# Editing an antibody Fv against an endospore appendage protein

The surface covered by this antibody Fv is a set of strands and the loops beside them, on an endospore appendages core domain-containing protein from Halobacillus yeomjeoni. The structures below, and every stated effect on binding, came from a predictive model and not from bench experiments.

Target sequence: MSSCSANGSSDICGNFRLPCNSGLIDIFNIVGNKKKATGSITIFFDTGCSDHLQIVIEDSKNCQLVFTVNEGSTRTLVVDDFVKIQLSCPHCSNLKPCVGKYCLDYKLKAIKKEYYY

Starting Fv: VH: DVQLQESGPSLVKPSQTLSLTCSVTGDSIKNFHWSWIRKFPGNRLEYMGYVDHNGRAKYNPSLKSRISITRDTSKNQYYLDLNSVTTEDTATYYCANYHLVYWGQGTLVTVSA VL: DIVLTQSPATLSVTPGNSVSLSCRASQSIDELLHWYQQKSHESPRLLIKYASTLDSGIPSRFRGRGRGTRFRLSINSVETEDFGMYFCQQSAKFPYTFGGGTKLEIK

Predicted structure:
Amino acid sequence: MSSCSANGSSDICGNFRLPCNSGLIDIFNIVGNKKKATGSITIFFDTGCSDHLQIVIEDSKNCQLVFTVNEGSTRTLVVDDFVKIQLSCPHCSNLKPCVGKYCLDYKLKAIKKEYYY
Amino acid sequence: DVQLQESGPSLVKPSQTLSLTCSVTGDSIKNFHWSWIRKFPGNRLEYMGYVDHNGRAKYNPSLKSRISITRDTSKNQYYLDLNSVTTEDTATYYCANYHLVYWGQGTLVTVSA
Amino acid sequence: DIVLTQSPATLSVTPGNSVSLSCRASQSIDELLHWYQQKSHESPRLLIKYASTLDSGIPSRFRGRGRGTRFRLSINSVETEDFGMYFCQQSAKFPYTFGGGTKLEIK
Repeated sequence: MSSCSANGSSDICGNFRLPCNSGLIDIFNIVGNKKKATGSITIFFDTGCSDHLQIVIEDSKNCQLVFTVNEGSTRTLVVDDFVKIQLSCPHCSNLKPCVGKYCLDYKLKAIKKEYYY
Repeated sequence: DVQLQESGPSLVKPSQTLSLTCSVTGDSIKNFHWSWIRKFPGNRLEYMGYVDHNGRAKYNPSLKSRISITRDTSKNQYYLDLNSVTTEDTATYYCANYHLVYWGQGTLVTVSA
Repeated sequence: DIVLTQSPATLSVTPGNSVSLSCRASQSIDELLHWYQQKSHESPRLLIKYASTLDSGIPSRFRGRGRGTRFRLSINSVETEDFGMYFCQQSAKFPYTFGGGTKLEIK
């Protein structure tokens, strides 16, 4: 049923538990270089060692943007172009892991090439 | 507490590779991200790049293919290599954690014939 | 790259007076702006994170505010230990960038 899945939307939800002072942990990654995603990224940051959880979004042109979610809060980002989403638990005064949930609602799109000749 | 210390040569000739080591104490480097920053004469700071917890790196495009950041978790160290240096690479080099909270003391590297 | 423009370049002040430093971003960086102090022969020291949150151990005479493209660092009743360089830094878009600095010096 390839024609149905080619234009369909996808919902992915998960939990995260990141060590305090963690680096970037992948929660979404498109393998290859032919597709990008457009859609919504919802992150709930429950508790952690930092007041701010970092969300790092990489687009199809390898541009990396950083956003935050406050402890106890949910943030939804609507993004036109993403291929990778990562989370980071910044350092603070304790060792409590950053925990929470995420949901993605997205469509895959082909990456358009600009013709120069 | 986490402490970082840079080491390496203070003088490098043009066209050679500048190589620095950051030694980390007080915690293991393997689950974290680690950065290099430099400060030019005249107080201009430049973020050079980082190495992630998988040993993969991301570099400032201004440094193109000249830069390499690697690590050795068994020695609790990470490294900067900057190829084909010129006098414009003369700066104080700092290692720091990814979030730029813990900094090394800095090491001045002069590129001179 | 996101350009951070700090002003003034130099600020002369008598201890006990209050000052305000400016940082302007070339595009919106939301609250992802951080302030550092650097004294002679020392490493940068984080003062303010996420525009307005004091880092642990930083005196309450320091205050940050702003969102989007315009940010300020205020120091109430400047003390002699506060003289040195001040840098803003953005973490919203890689590569992360620093402002050109403001030198705070004794009048």

Residues are numbered sequentially along each chain, not by an antibody scheme. At the start, the heavy chain lay over the target's Asn21 to Ile25 stretch and reached Ser88, Pro90 and His91. The light chain followed the strand from Gln64 to Thr68 and also met His52, Gln54 and Arg75. Each mutant was made from, and compared with, the best design up to that point, which I call the template.

## 1. Light-chain Tyr50 to Pro

Tyr50, in CDR-L2, rested against target His52 and Thr68 and hydrogen-bonded to Gln54. The Pro mutant was predicted to bind far less avidly than the template and was dropped. The model could not place it reliably on the target. Proline has neither the reach nor the hydroxyl of tyrosine, and it may also have distorted the loop.

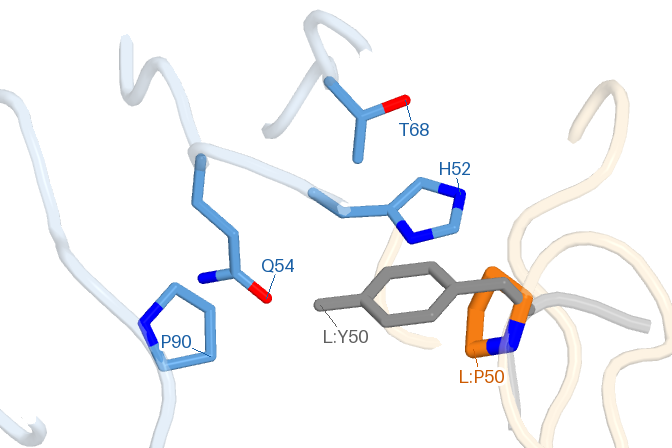
Light-chain Tyr50 to Pro, overlaid on the template's pose near target His52, Gln54, Thr68 and Pro90, with the old side chain gray, the new one orange and target residues blue. These views use one predicted model apiece and draw its polar contacts as dashes; the text counts only contacts that most of the models share.

## 2. Light-chain Asp30 to Glu

Asp30, in CDR-L1, formed a salt bridge with target Arg75. With Glu there, predicted affinity increased, and this mutant became the template. The salt bridge remained. Glutamate carries the same charge one methylene farther out, which probably let it meet the arginine more comfortably.

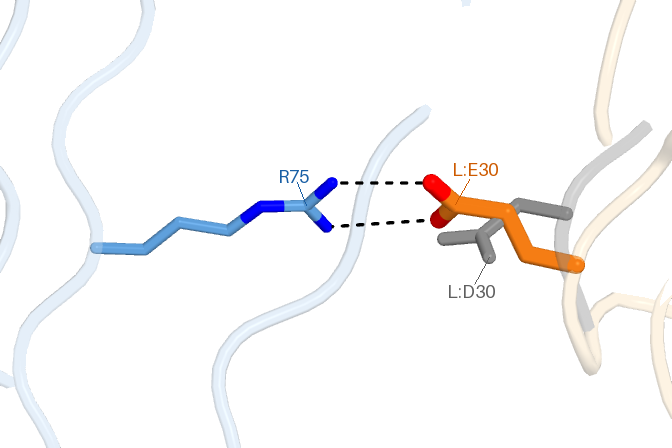
Light-chain Asp30 to Glu, with target Arg75.

## 3. Light-chain Ser91 to Phe

Ser91, in CDR-L3, only grazed target Val66. Per the model, binding after the edit to Phe moved neither up nor down to speak of, so Ser stayed. The ring settled against target Gln54, light-chain Leu32 picked up target Phe67, and heavy-chain His99 hydrogen-bonded to target Ser88. There was apparently room for a ring, but the added contacts brought no clear benefit.

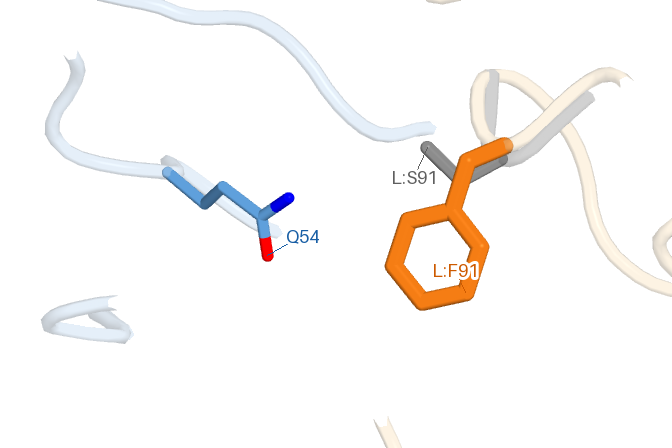
Light-chain Ser91 to Phe, with target Gln54.

## 4. Heavy-chain Tyr98 to Arg and light-chain Tyr50 to Trp

Heavy-chain Tyr98, in CDR-H3, leaned on target Leu24. Light-chain Tyr50 contacted target His52, Gln54, Thr68 and Pro90, with a hydrogen bond to Gln54. The double mutant was computed to bind much more weakly than the template and was discarded.

No trustworthy binding pose emerged. Arg would put a charge beside a hydrophobic leucine, while Trp is bulkier than Tyr and lacks its hydroxyl. Either edit, or both, could have been responsible.

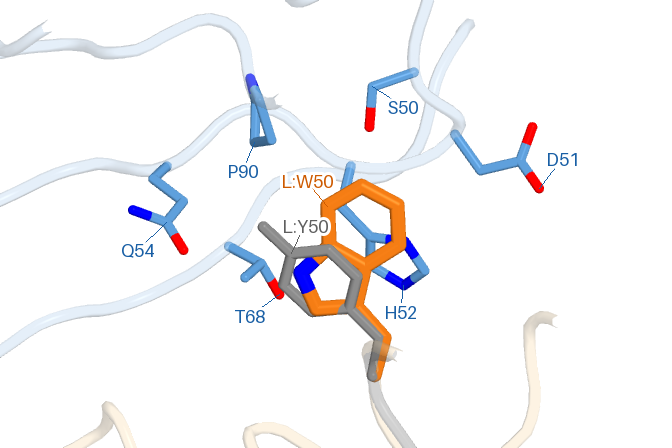
Light-chain Tyr50 to Trp, overlaid on the template's pose near target Ser50, Asp51, His52, Gln54, Thr68 and Pro90.

## 5. Heavy-chain Asp52 to Glu

Asp52, in CDR-H2, made no consistent contact with the target. The Glu mutant was expected to bind more avidly than the template, and it took over that role.

Glu52 hydrogen-bonded to target Gln86, and heavy-chain Arg56 formed a salt bridge with target Asp26. The extra reach seems to have outweighed two costs: Glu52 sat near the similarly negative Asp26, and heavy-chain His53 lost a hydrogen bond to the backbone of target Leu24.

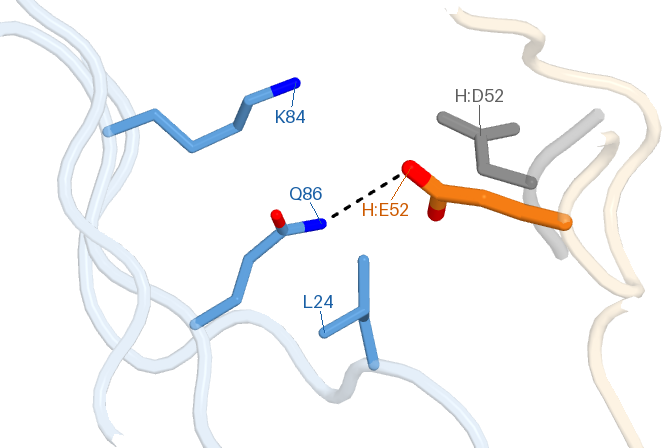
Heavy-chain Asp52 to Glu, with target Leu24, Lys84 and Gln86.

## 6. Light-chain Glu31 to Asp

Glu31, in CDR-L1, lay against target His52 and hydrogen-bonded to Thr68. With Asp, predicted affinity decreased sharply, so Glu was kept. The model found no convincing arrangement of the complex. Since the charge was unchanged, length is the likely issue, with the shorter acid perhaps falling short of Thr68.

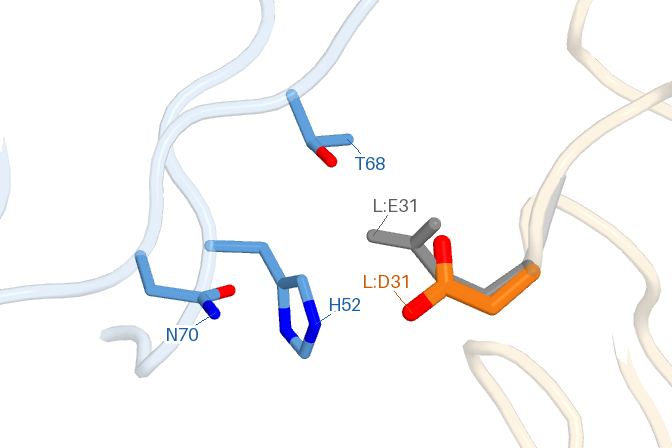
Light-chain Glu31 to Asp, overlaid on the template's pose near target His52, Thr68 and Asn70.

## 7. Heavy-chain Tyr98 to Lys

This time Tyr98, the CDR-H3 ring against target Leu24, was edited alone. Modelled binding moved steeply downward from the template, which was retained. The mutant could not be docked with any certainty. Like Arg in mutant 4, Lys replaced a broad aromatic face with a flexible, positive side chain, probably a poor partner for leucine.

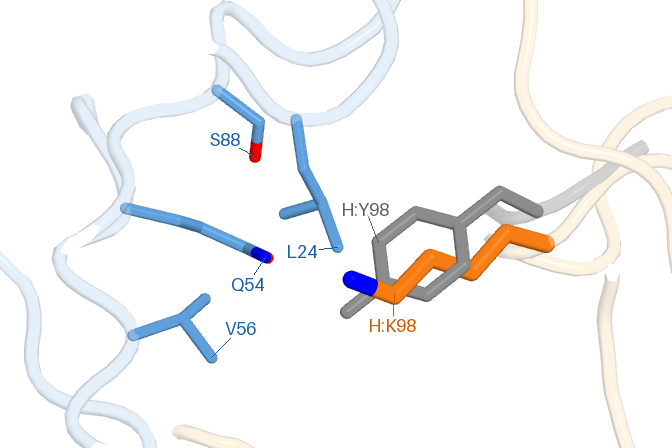
Heavy-chain Tyr98 to Lys, overlaid on the template's pose near target Leu24, Gln54, Val56 and Ser88.

## 8. Heavy-chain Tyr50 to Met

The heavy chain's own Tyr50, in CDR-H2, touched target Leu24 and hydrogen-bonded to Gln64. The Met mutant was predicted to bind far more weakly than the template and went no further.

Met50 only brushed Gln64. Heavy-chain Glu52 also lost its hydrogen bond to target Gln86 and moved away from Asp26, while heavy-chain Arg56 lost its salt bridge to Asp26. The tyrosine may therefore have helped seat the whole loop.

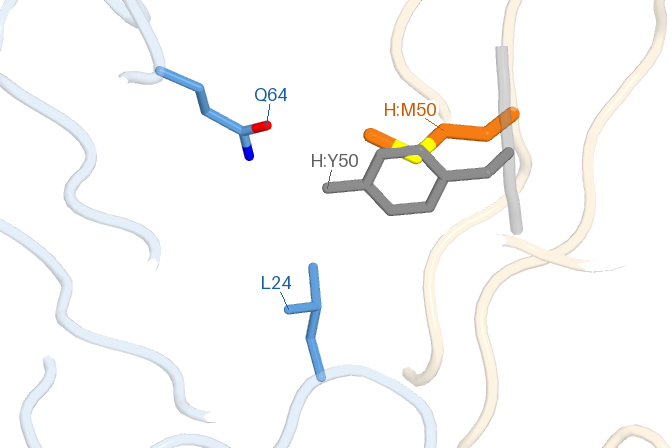
Heavy-chain Tyr50 to Met, with target Leu24 and Gln64.

## 9. Light-chain Glu30 to Asp

This edit restored the starting residue at the position salt-bridged to target Arg75. The mutant was expected to bind less avidly than the template, so Glu30 stayed. Asp30 hardly reached Arg75, and neighboring light-chain Glu31 traded its packing against target His52 for a hydrogen bond. Together with mutant 2, this suggests that the longer acid better spans the gap.

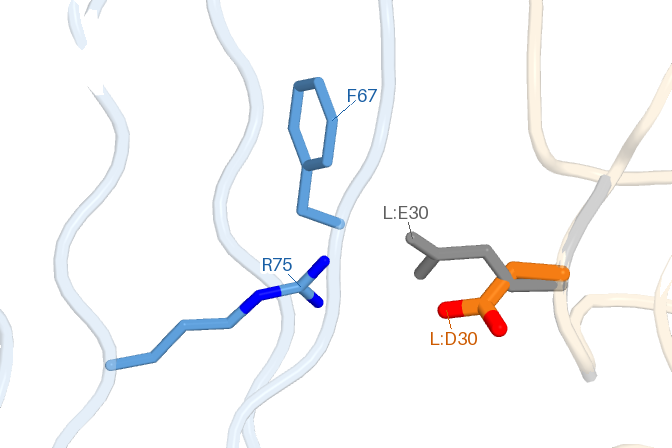
Light-chain Glu30 to Asp, with target Phe67 and Arg75.

## 10. Heavy-chain Glu52 to Tyr

Glu52 hydrogen-bonded to target Gln86 while sitting near the negative Asp26. With Tyr, computed affinity decreased relative to the template, and the edit was set aside.

The ring lay against target Leu24 and Gln86, but the Gln86 hydrogen bond was gone. So were the salt bridge from heavy-chain Arg56 to target Asp26, the contact of heavy-chain Val101 with target His91, and the hydrogen bond from light-chain Tyr96 to target Gln64. Relieving the charge repulsion apparently did not repay these losses.

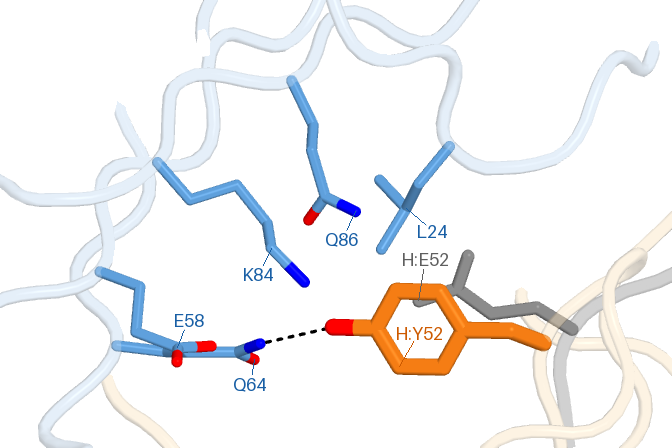
Heavy-chain Glu52 to Tyr, with target Leu24, Glu58, Gln64, Lys84 and Gln86.

## 11. Light-chain Lys49 to His and Ser91 to Tyr

Framework Lys49 had only a glancing contact with target His91, as did Ser91 with target Val66. Per the model, binding after both edits moved downward, and the template stood.

His49 skimmed target Asp51, while Tyr91 hydrogen-bonded to target His52 and pressed against Gln54. Light-chain Tyr50 switched its hydrogen bonding from target Gln54 to Thr68 and Asn70, light-chain Thr53 bonded to target Asp51, and light-chain Glu31 let go of target His52 and Thr68. The new network may have been poorer than the one it displaced, though neither edit can be singled out.

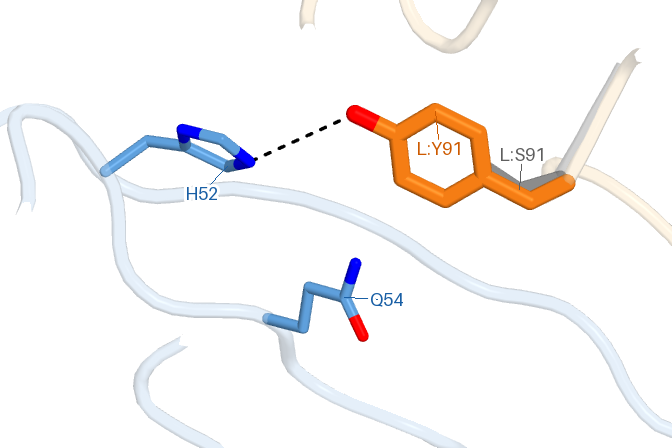
Light-chain Ser91 to Tyr, with target His52 and Gln54.

## 12. Light-chain Tyr50 to Arg

In the template, Tyr50 still covered target His52 and Thr68 and hydrogen-bonded to Gln54. The Arg mutant was modelled as binding much more weakly and was rejected.

Arg50 made a salt bridge with target Asp51, hydrogen-bonded to His52 and Asn70, and lay against His52. However, it gave up Gln54 and Thr68, while light-chain Glu31 lost its packing on target His52 and light-chain Tyr96 its bond to target Gln64. Taken with the Pro and Trp mutants, this suggests that the site favors tyrosine's particular shape and hydroxyl.

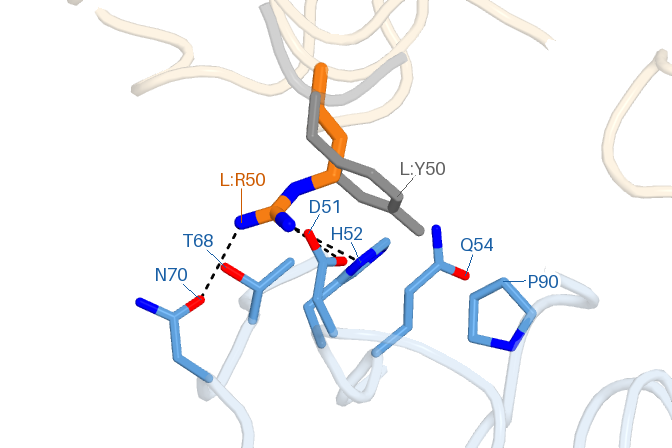
Light-chain Tyr50 to Arg, with target Asp51, His52, Gln54, Thr68, Asn70 and Pro90.

## 13. Light-chain Ala92 to Pro

Ala92, in CDR-L3, made a backbone-to-backbone hydrogen bond with target Val66. The Pro mutant was expected to bind far less avidly than the template, so Ala remained. Its position on the target was left unresolved. Proline restricts backbone angles and has no amide hydrogen, so it plausibly kept the loop from pairing with the target strand.

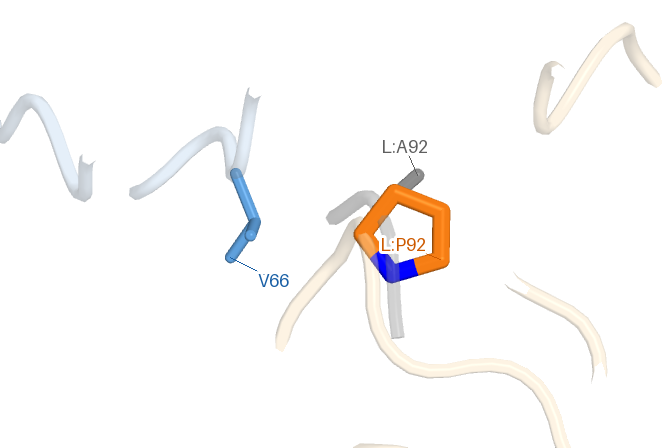
Light-chain Ala92 to Pro, overlaid on the template's pose near target Val66.

## 14. Heavy-chain His33 to Asp and His99 to Tyr

His33, in CDR-H1, contacted target Gly23 and Leu24 and hydrogen-bonded to the Leu24 backbone. His99, in CDR-H3, rested on target Pro90. Predicted affinity increased, and the double mutant became the template.

Asp33 kept the Gly23 contact and the backbone bond, while heavy-chain Glu52 now packed against target Leu24. Tyr99 nestled against target Asn21, Ser88 and Pro90, hydrogen-bonding to Ser88 and to the backbones of Ser22 and Cys89. Light-chain Glu31 lost its contact with target His52, and light-chain Tyr96 its bond to target Gln64. Bridging the two target loops is a plausible source of the gain, but neither edit was tested alone.

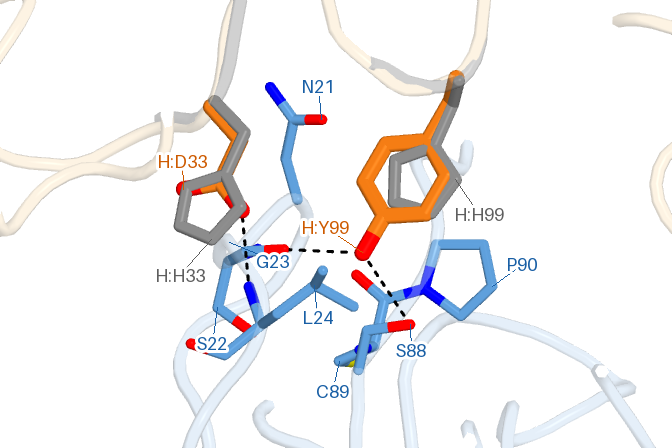
Heavy-chain His99 to Tyr and His33 to Asp, with target Asn21, Ser22, Gly23, Leu24, Ser88, Cys89 and Pro90.

## 15. Light-chain Tyr96 to Val

Tyr96, in CDR-L3, was in marginal contact with target Gln64 and Val66. Modelled binding with Val stayed roughly level with the template, and Tyr was kept. Val96 had no lasting contact with the target, so the ring had probably been contributing little.

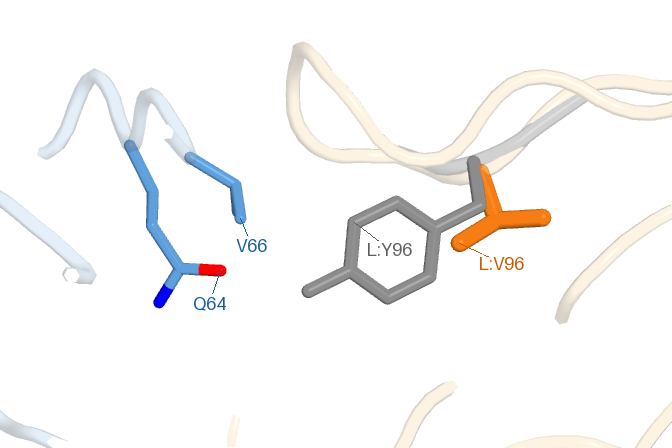
Light-chain Tyr96 to Val, with target Gln64 and Val66.

## 16. Heavy-chain Tyr102 to Asp and light-chain Ser56 to Asp

Tyr102, in CDR-H3, lay against target His91 and hydrogen-bonded to it. Ser56, in CDR-L2, had no regular target partner. This mutant was predicted to bind about as strongly as the template and was not carried forward.

Asp102 scarcely touched His91, but Asp56 hydrogen-bonded to the side chain and backbone of target Ser93. Heavy-chain Tyr99 picked up target His91, and light-chain Tyr96 bonded to target Gln64 again. Gains and losses may simply have cancelled.

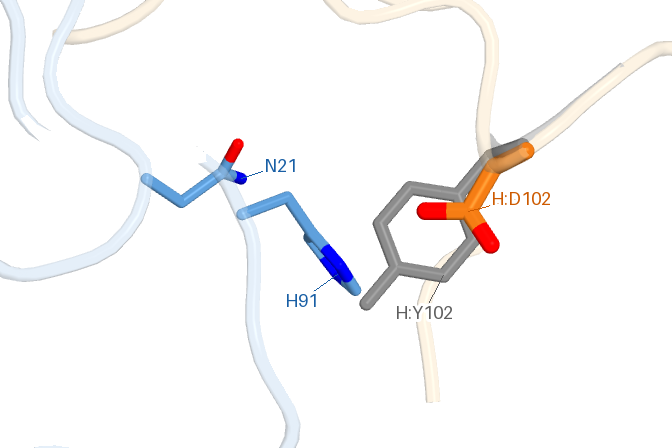
Heavy-chain Tyr102 to Asp, with target Asn21 and His91.

## 17. Light-chain Tyr96 to Thr

Tyr96, at the fringe of target Gln64 and Val66, was here given a small polar replacement. The Thr mutant was expected to bind much as the template did, and the template was unchanged. Like Val, Thr made no persistent target contact, which suggests that a small side chain of either polarity was tolerated.

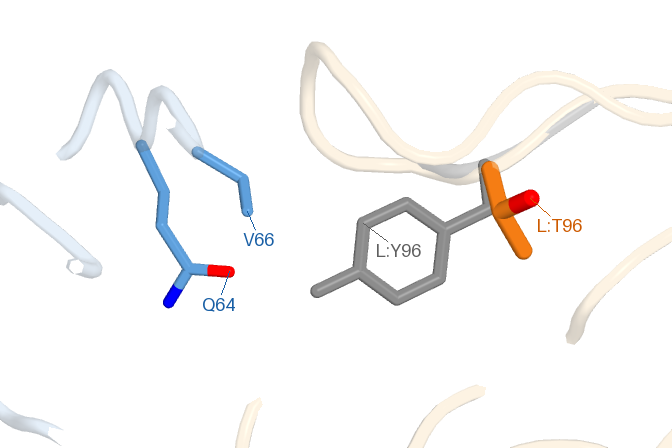
Light-chain Tyr96 to Thr, with target Gln64 and Val66.

## 18. Heavy-chain Arg56 to Asn

Arg56, in CDR-H2, formed a salt bridge with target Asp26 but also sat near the positive Lys84. With Asn, computed affinity roughly matched the template, so Arg stayed. Asn56 did not engage the target, while light-chain Tyr96 regained its bond to target Gln64. Repulsion from Lys84 may have offset much of the salt bridge's value.

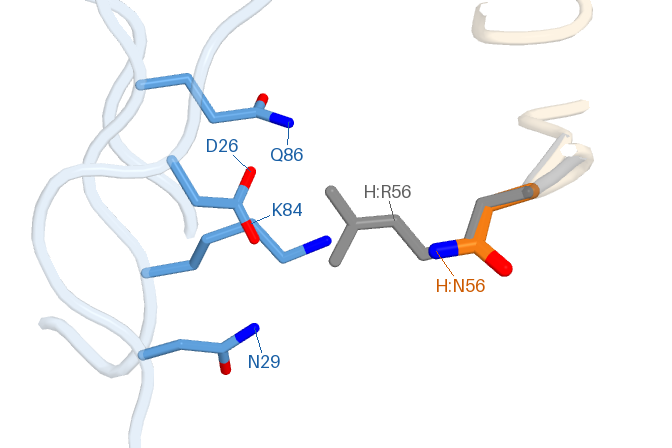
Heavy-chain Arg56 to Asn, with target Asp26, Asn29, Lys84 and Gln86.

## The best design and what the target wants

Mutant 14 was the best overall, carrying light-chain Asp30 to Glu and heavy-chain His33 to Asp, Asp52 to Glu and His99 to Tyr. It was predicted to bind far better than the starting Fv, with a confidently modelled interface.

Final Fv: VH: DVQLQESGPSLVKPSQTLSLTCSVTGDSIKNFDWSWIRKFPGNRLEYMGYVEHNGRAKYNPSLKSRISITRDTSKNQYYLDLNSVTTEDTATYYCANYYLVYWGQGTLVTVSA VL: DIVLTQSPATLSVTPGNSVSLSCRASQSIEELLHWYQQKSHESPRLLIKYASTLDSGIPSRFRGRGRGTRFRLSINSVETEDFGMYFCQQSAKFPYTFGGGTKLEIK

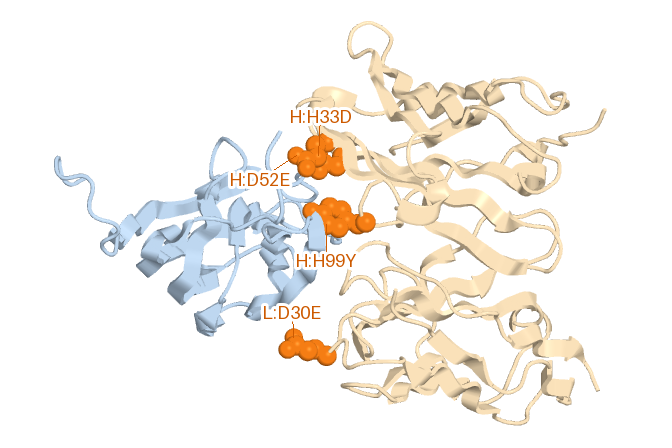
The final complex, with the target pale blue, the binder pale orange and side chains that differ from the start as orange spheres.

The predictions favor tyrosines at the heart of the interface: heavy-chain Tyr50 and Tyr98 against target Leu24, and light-chain Tyr50 across target His52, Gln54 and Thr68. They favor glutamate over aspartate at light-chain 30, light-chain 31 and heavy-chain 52, apparently to reach target Arg75, Thr68 and Gln86 respectively. They also favor heavy-chain Asp33 and Tyr99 as a pair, holding the target loops around Gly23 and Pro90, and a CDR-L3 backbone free to pair with target Gln64 and Val66.

Light-chain 96 and heavy-chain 56 looked tolerant of the replacements tried, and light-chain 91 accepted Phe. The predictions argue against proline at light-chain 50 or 92, positive side chains at heavy-chain 98 or light-chain 50, Met at heavy-chain 50, Tyr at heavy-chain 52, and shortening any of the three glutamates.